# Shaping a minibinder for a Bacillus 3D domain-containing protein

The target, a 3D domain-containing protein from Bacillus (possibly just one domain of it): MEATAYSVEGSPPHERITAAGIDIGKNPNIKLIAVDPKVIKLGTKVWVEGYGEAIAGDTGGAIKGNRIDVLFPTEKQALEWGRKKVKIKIMK

The starting binder, 86 residues long: SLRLYYRILDEVYGKDPAVYREMLPEKKRRRVFRVLRKYEREMARAGLPSVEELEEVLRKGAERGSDRSAFRRVWREMERRARAAQ

The target site includes a stretch from Y6 to E15, a loop from D58 to K64, strand residues R67 and D69, and the region from E75 to R83. The starting binder meets it mainly through helices 1, 2 and 5.

All structures, and all gains, losses and ties in binding, are computed rather than measured. Each trial applies its swaps to the running best, initially the starting binder.

## Trial 1: R21E

What does reversing a charge in helix 2 do?

Prediction: The binder is predicted to bind more weakly, and the swap is dropped. Binder R21 packs against target A19 and T59 and hydrogen-bonds to T59. Glutamate keeps the backbone bond to target G61 but gives up those contacts and sits beside target E15, where like charges probably repel.

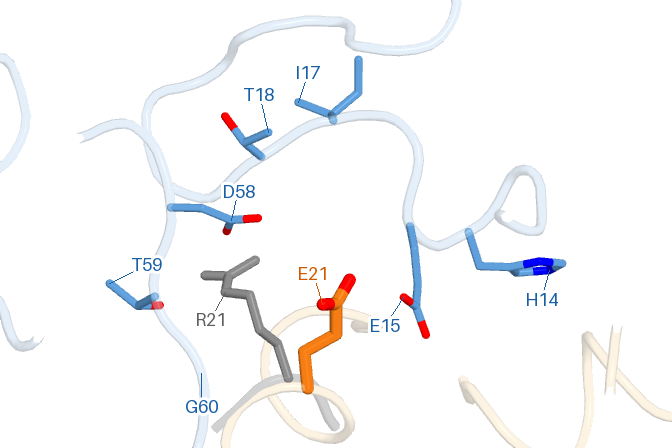
R21E near target E15, D58 and T59, with the old side chain gray, the new one orange and target residues blue. In every panel, a dashed line is a polar contact in that particular model; a bond that most other predictions lack is treated as absent in the text.

## Trial 2: R72Y

How does tyrosine compare with arginine in helix 5?

Prediction: Computed binding goes up, making this the running best. Binder R72 lies against target Y6, G10 and S11, bonds to the S7 backbone and forms a salt bridge with E15. Tyrosine trades those polar links for a hydrogen bond to E15 and extends the packing to P12 and E15. Its broad ring seems to suit this surface.

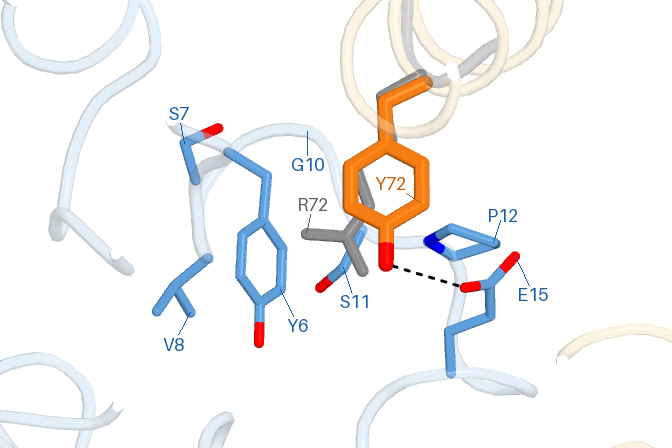
R72Y with target Y6, G10, S11, P12 and E15.

## Trial 3: Y20H, R68I, R76Q

What follows from changing helices 2 and 5 together?

Prediction: Predicted binding is sharply reduced, and the swaps are discarded. Binder Y20 only grazes target E15, but binder R68 bridges to target E15 and D58 and hydrogen-bonds to Y6 and the T59 backbone, while binder R76 pairs with target E9. Removing positive charges from an acidic surface is a plausible cause, though the variant cannot be placed reliably, so its contacts are unknown.

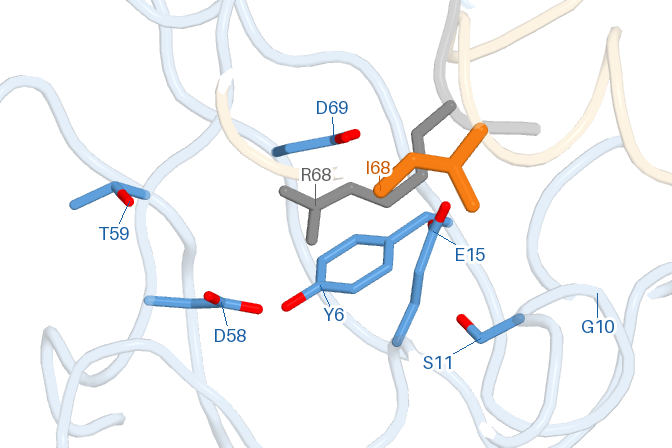
R68I with target Y6, E15, D58, T59 and D69.

## Trial 4: L24T

Does a smaller, polar loop residue matter?

Prediction: Predicted binding is essentially unchanged, so leucine stays. Binder L24 just brushes target G61, and threonine makes no lasting contact. Binder R21 also loses a salt bridge to target D58, at no evident cost.

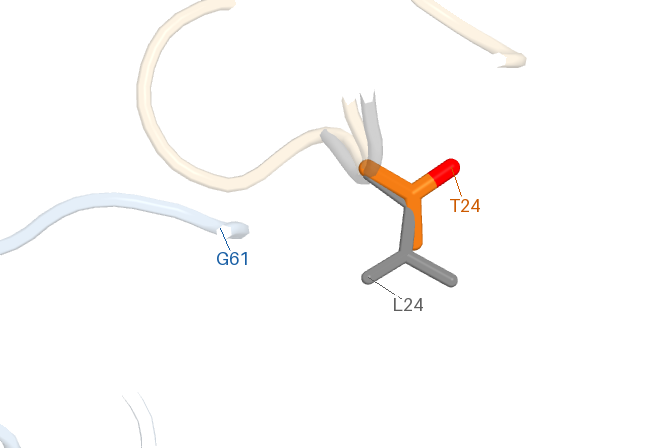
L24T beside target G61.

## Trial 5: D67E

What does lengthening an acid in helix 5 do?

Prediction: The design is predicted to bind more tightly and becomes the running best. Binder D67 hardly reaches target A62. Glutamate packs against it and forms salt bridges with target R67 and R83, so the extra carbon probably brings the charge within reach of this basic patch.

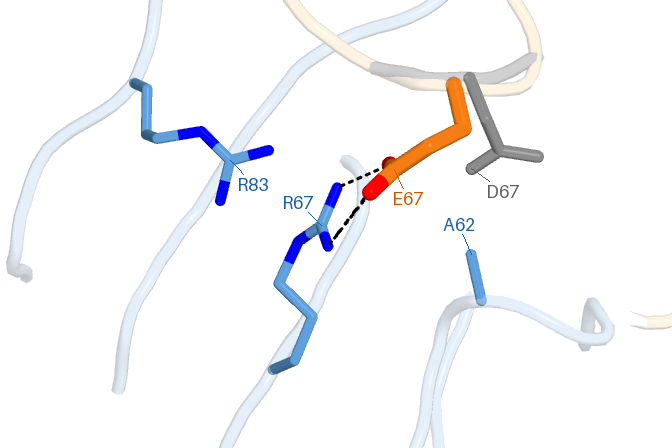
D67E with target A62, R67 and R83.

## Trial 6: D10I, P17N

How do these swaps in helices 1 and 2 fare?

Prediction: Computed binding goes down steeply, and neither is kept. Isoleucine loses binder D10's hydrogen bond to target H14. Asparagine makes more contact than proline, packing on target H14 and E15 and bonding to the H14 backbone. The lost bond or proline's rigidity may matter, but the swaps are not tested separately.

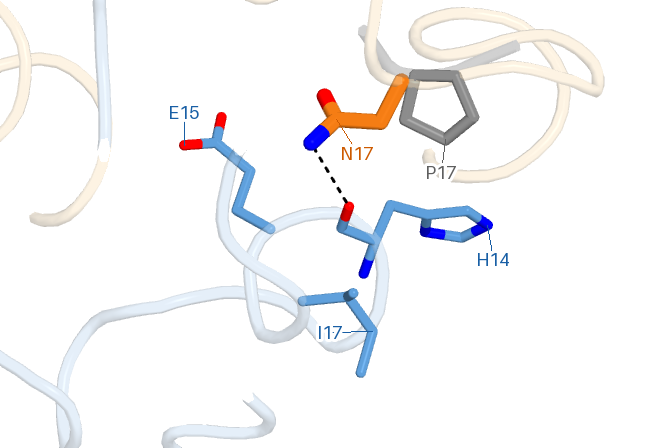
P17N with target H14, E15 and I17.

## Trial 7: S66Q

What happens with a longer side chain just before helix 5?

Prediction: The predicted effect is negative, so serine stays. Binder S66 hydrogen-bonds to the backbone of target A5, whereas glutamine bonds to and packs on target G82. Farther away, binder R21 shifts from target A19 and T59 toward E15. In this setting, the new contacts apparently do not repay those lost.

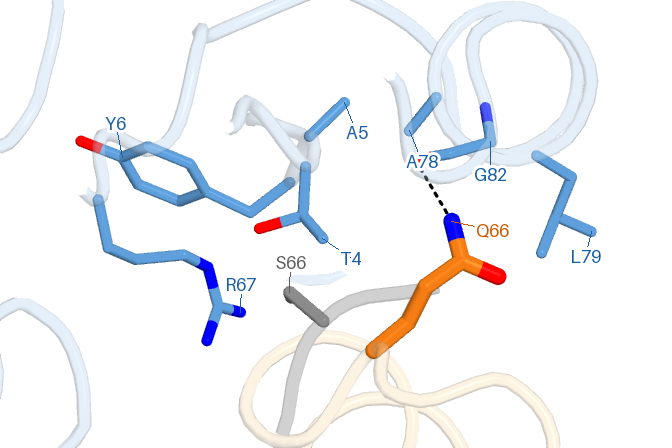
S66Q with target A5, A78 and G82.

## Trial 8: S66Q, S69M, R76K

What if that glutamine comes with swaps in helix 5?

Prediction: Predicted binding is improved, and all three enter the running best. Binder Q66 leaves target A5 to pack on T4 and G82 and bond to the A78 and G82 backbones. Methionine replaces binder S69's bond to target A5 with packing across Y6, S7, E75 and A78. Lysine exchanges binder R76's packing on target E9 and G10 for salt bridges with E9 and E75.

Since S66Q alone lowers computed binding, the gain depends on one or both companions. Methionine filling space that serine leaves open is a plausible explanation.

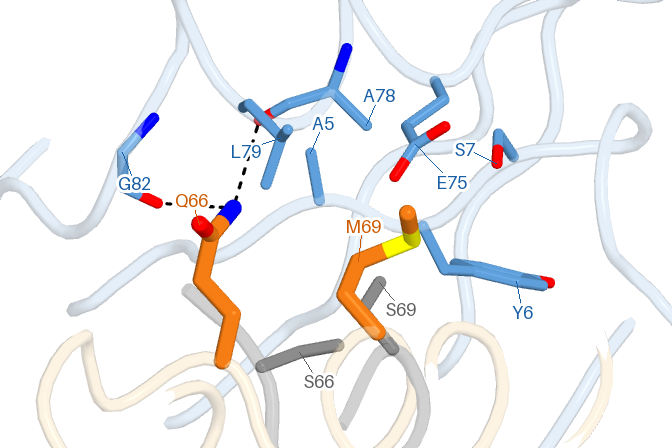
S66Q and S69M with target Y6, E75, A78 and G82.

## Trial 9: L24Q, E40R

What comes of a loop amide plus a charge reversal in helix 3?

Prediction: The pair is predicted to improve binding and is carried forward. Binder Q24 hydrogen-bonds to the backbone of target G61, which leucine's side chain cannot do. Binder position 40 has no persistent target contact either way. Binder R21 gains a salt bridge to target E15, while binder K76 loses its bridge to target E9. Neither swap can be credited alone.

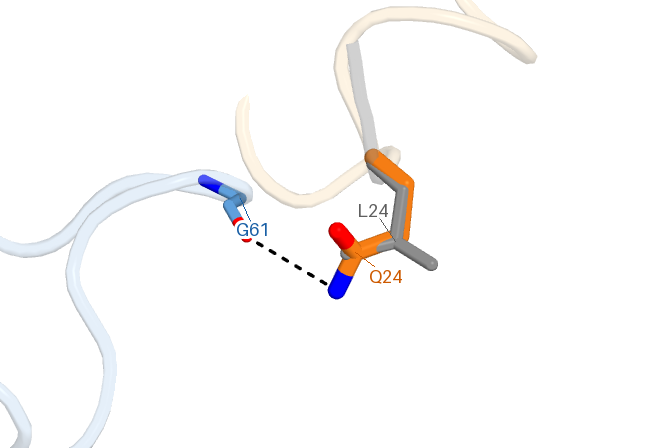
L24Q beside target G61.

## Trial 10: R21K, E22D, L54I

How do conservative swaps in helices 2 and 4 add up?

Prediction: The binder is predicted to bind far more weakly, and the set is dropped. Binder K21 keeps arginine's salt bridge to target D58 but not to E15. Binder D22 still bonds to target T59 but loses the bridge to K64, probably for lack of reach. Binder position 54 stays off the interface, and binder R64 lets go of target L79. Any of these could contribute.

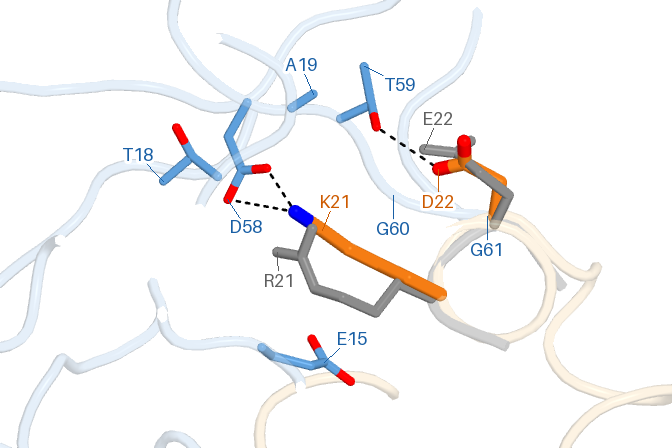
R21K and E22D with target E15, D58, T59 and G61.

## Trial 11: L9Y

What does an aromatic ring do in helix 1?

Prediction: The predicted effect is strongly negative, so leucine remains. Binder L9 rests on target P12 and H14, and tyrosine adds packing on P13 and hydrogen bonds to H14. However, binder D10 loses its bond to target H14, binder Y13 leaves target P12, and binder R21 loses its backbone bond to target G61. The bulky ring seems to displace other contacts.

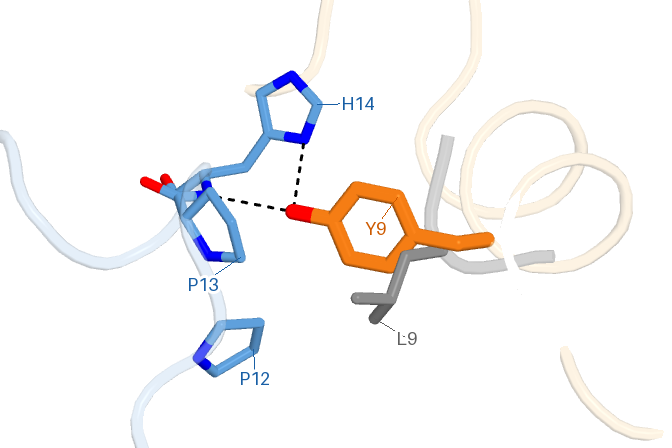
L9Y with target P12, P13 and H14.

## Trial 12: Q24E

What if the loop amide becomes an acid?

Prediction: Computed binding holds about level, and glutamine stays. Glutamate loses the hydrogen bond to target G61 and only skims that residue. This suggests the bond is worth little, leaving the gain in trial 9 without a clear explanation.

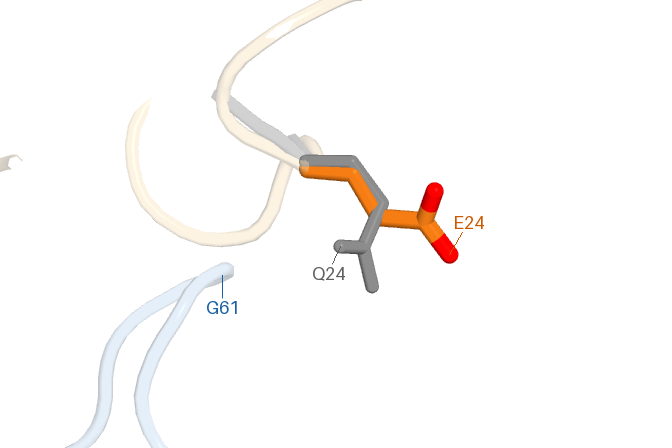
Q24E beside target G61.

## Trial 13: Q66N, E67M, K76H

What is the effect of these swaps in and beside helix 5?

Prediction: They are predicted to impair binding severely and are set aside. Binder N66 bonds to target A5 and D69 in place of A78 and G82. Binder M67 and H76 make no stable target contact, forfeiting the salt bridges to target R67, R83 and E75. Binder R21 loses its bridges too. Lost charge pairing is a likely contributor.

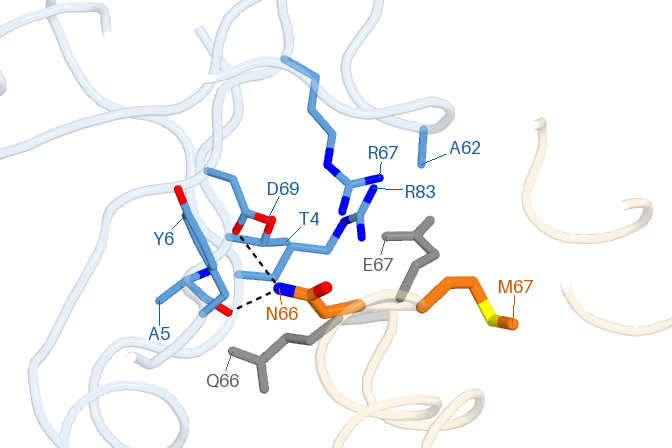
Q66N and E67M with target A5, R67, D69 and R83.

## Trial 14: R21K, A62E

How does lysine at 21 fare alongside a swap in helix 4?

Prediction: The predicted effect is roughly neutral, and the running best stands. Binder K21 loses the salt bridges to target E15 and D58, but keeps the E15 packing and G61 backbone bond and adds a bond to the I17 backbone. Binder position 62 makes no regular contact before or after. Lysine thus seems tolerable, hinting that the other swaps weigh on trial 10.

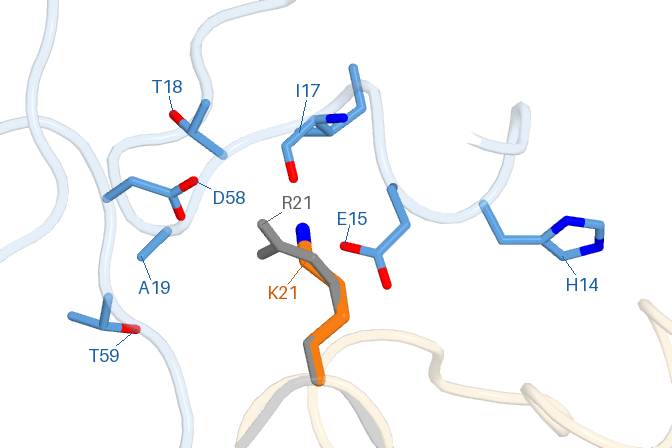
R21K with target E15, I17 and D58.

## Trial 15: E22G, Q66S, M69S

What happens when these side chains shrink?

Prediction: Predicted binding is greatly reduced, and none is retained. Glycine loses binder E22's links to target T59 and K64. Binder S66 bonds to target D69 instead of A78 and G82, and binder S69 bonds to target A5 in place of methionine's broad packing. Lost contact and glycine's tendency to loosen helices may both count.

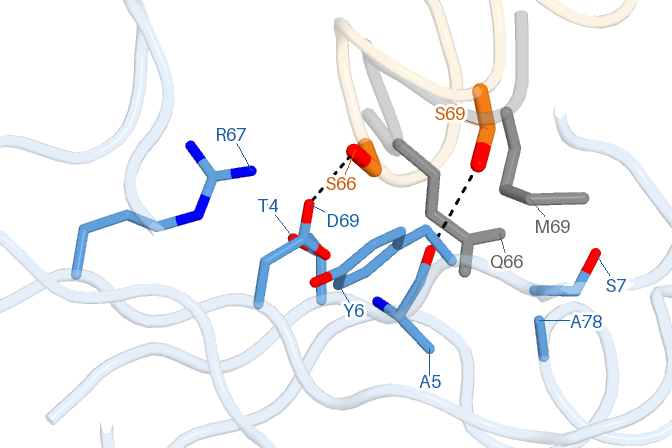
Q66S and M69S with target A5, Y6, D69 and A78.

## Trial 16: Y20V, E22D

What does shortening these helix 2 residues do?

Prediction: Computed binding goes down, and the pair is dropped. Valine loses binder Y20's faint touch on target E15, and binder D22 again keeps target T59 but misses K64. Binder R21 also loses its E15 bridge and G61 backbone bond to the target. Every trial that shortens binder E22 lowers predicted binding, though none isolates it.

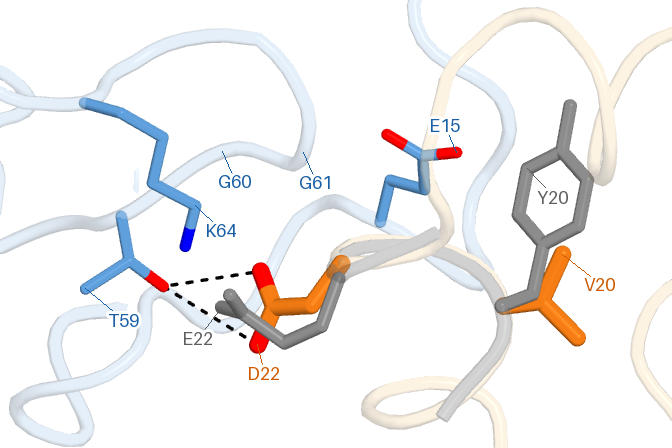
E22D and Y20V with target E15, T59 and K64.

## The overall best design

The design from trial 9 carries L24Q, E40R, S66Q, D67E, S69M, R72Y and R76K. It is predicted to bind far more tightly than the start, with a confidently modelled interface.

Its sequence: SLRLYYRILDEVYGKDPAVYREMQPEKKRRRVFRVLRKYRREMARAGLPSVEELEEVLRKGAERGQERMAFYRVWKEMERRARAAQ

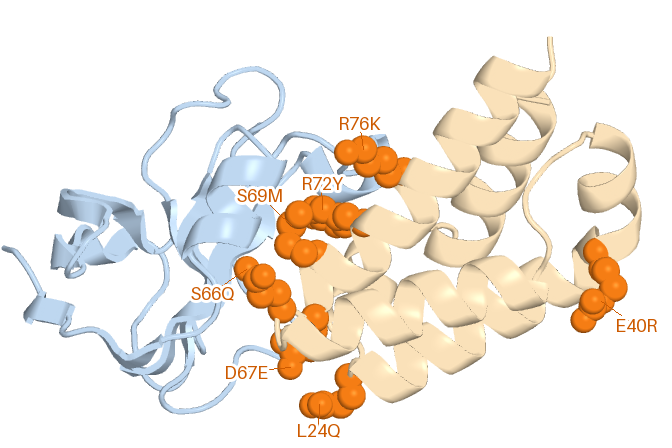
The final complex, target pale blue and binder pale orange, with side chains that differ from the start as orange spheres.

## What this target wants

The predictions favor a closely packed helix 5. The clearest single gains come from an aromatic ring at binder 72, over target G10 to P12, and a glutamate at binder 67, long enough to reach target R67 and R83. Binder Q66 is favored only in company with M69, which packs between target Y6 and A78, and K76.

Charges should complement the site: binder R68 faces target D58 and D69, binder R73 and K76 face target E75, and binder E22 reaches target K64. Binder 21 suits a basic residue near target E15 and D58. Around target P12 and H14, the predictions favor keeping binder L9, D10 and P17, with Y13 alongside. Binder 24 appears tolerant.

They disfavor an acid at binder 21, a bulky tyrosine at binder 9, and combinations that shorten binder E22 or strip charges from helix 5. A new contact seems to help only if it outweighs those it disturbs.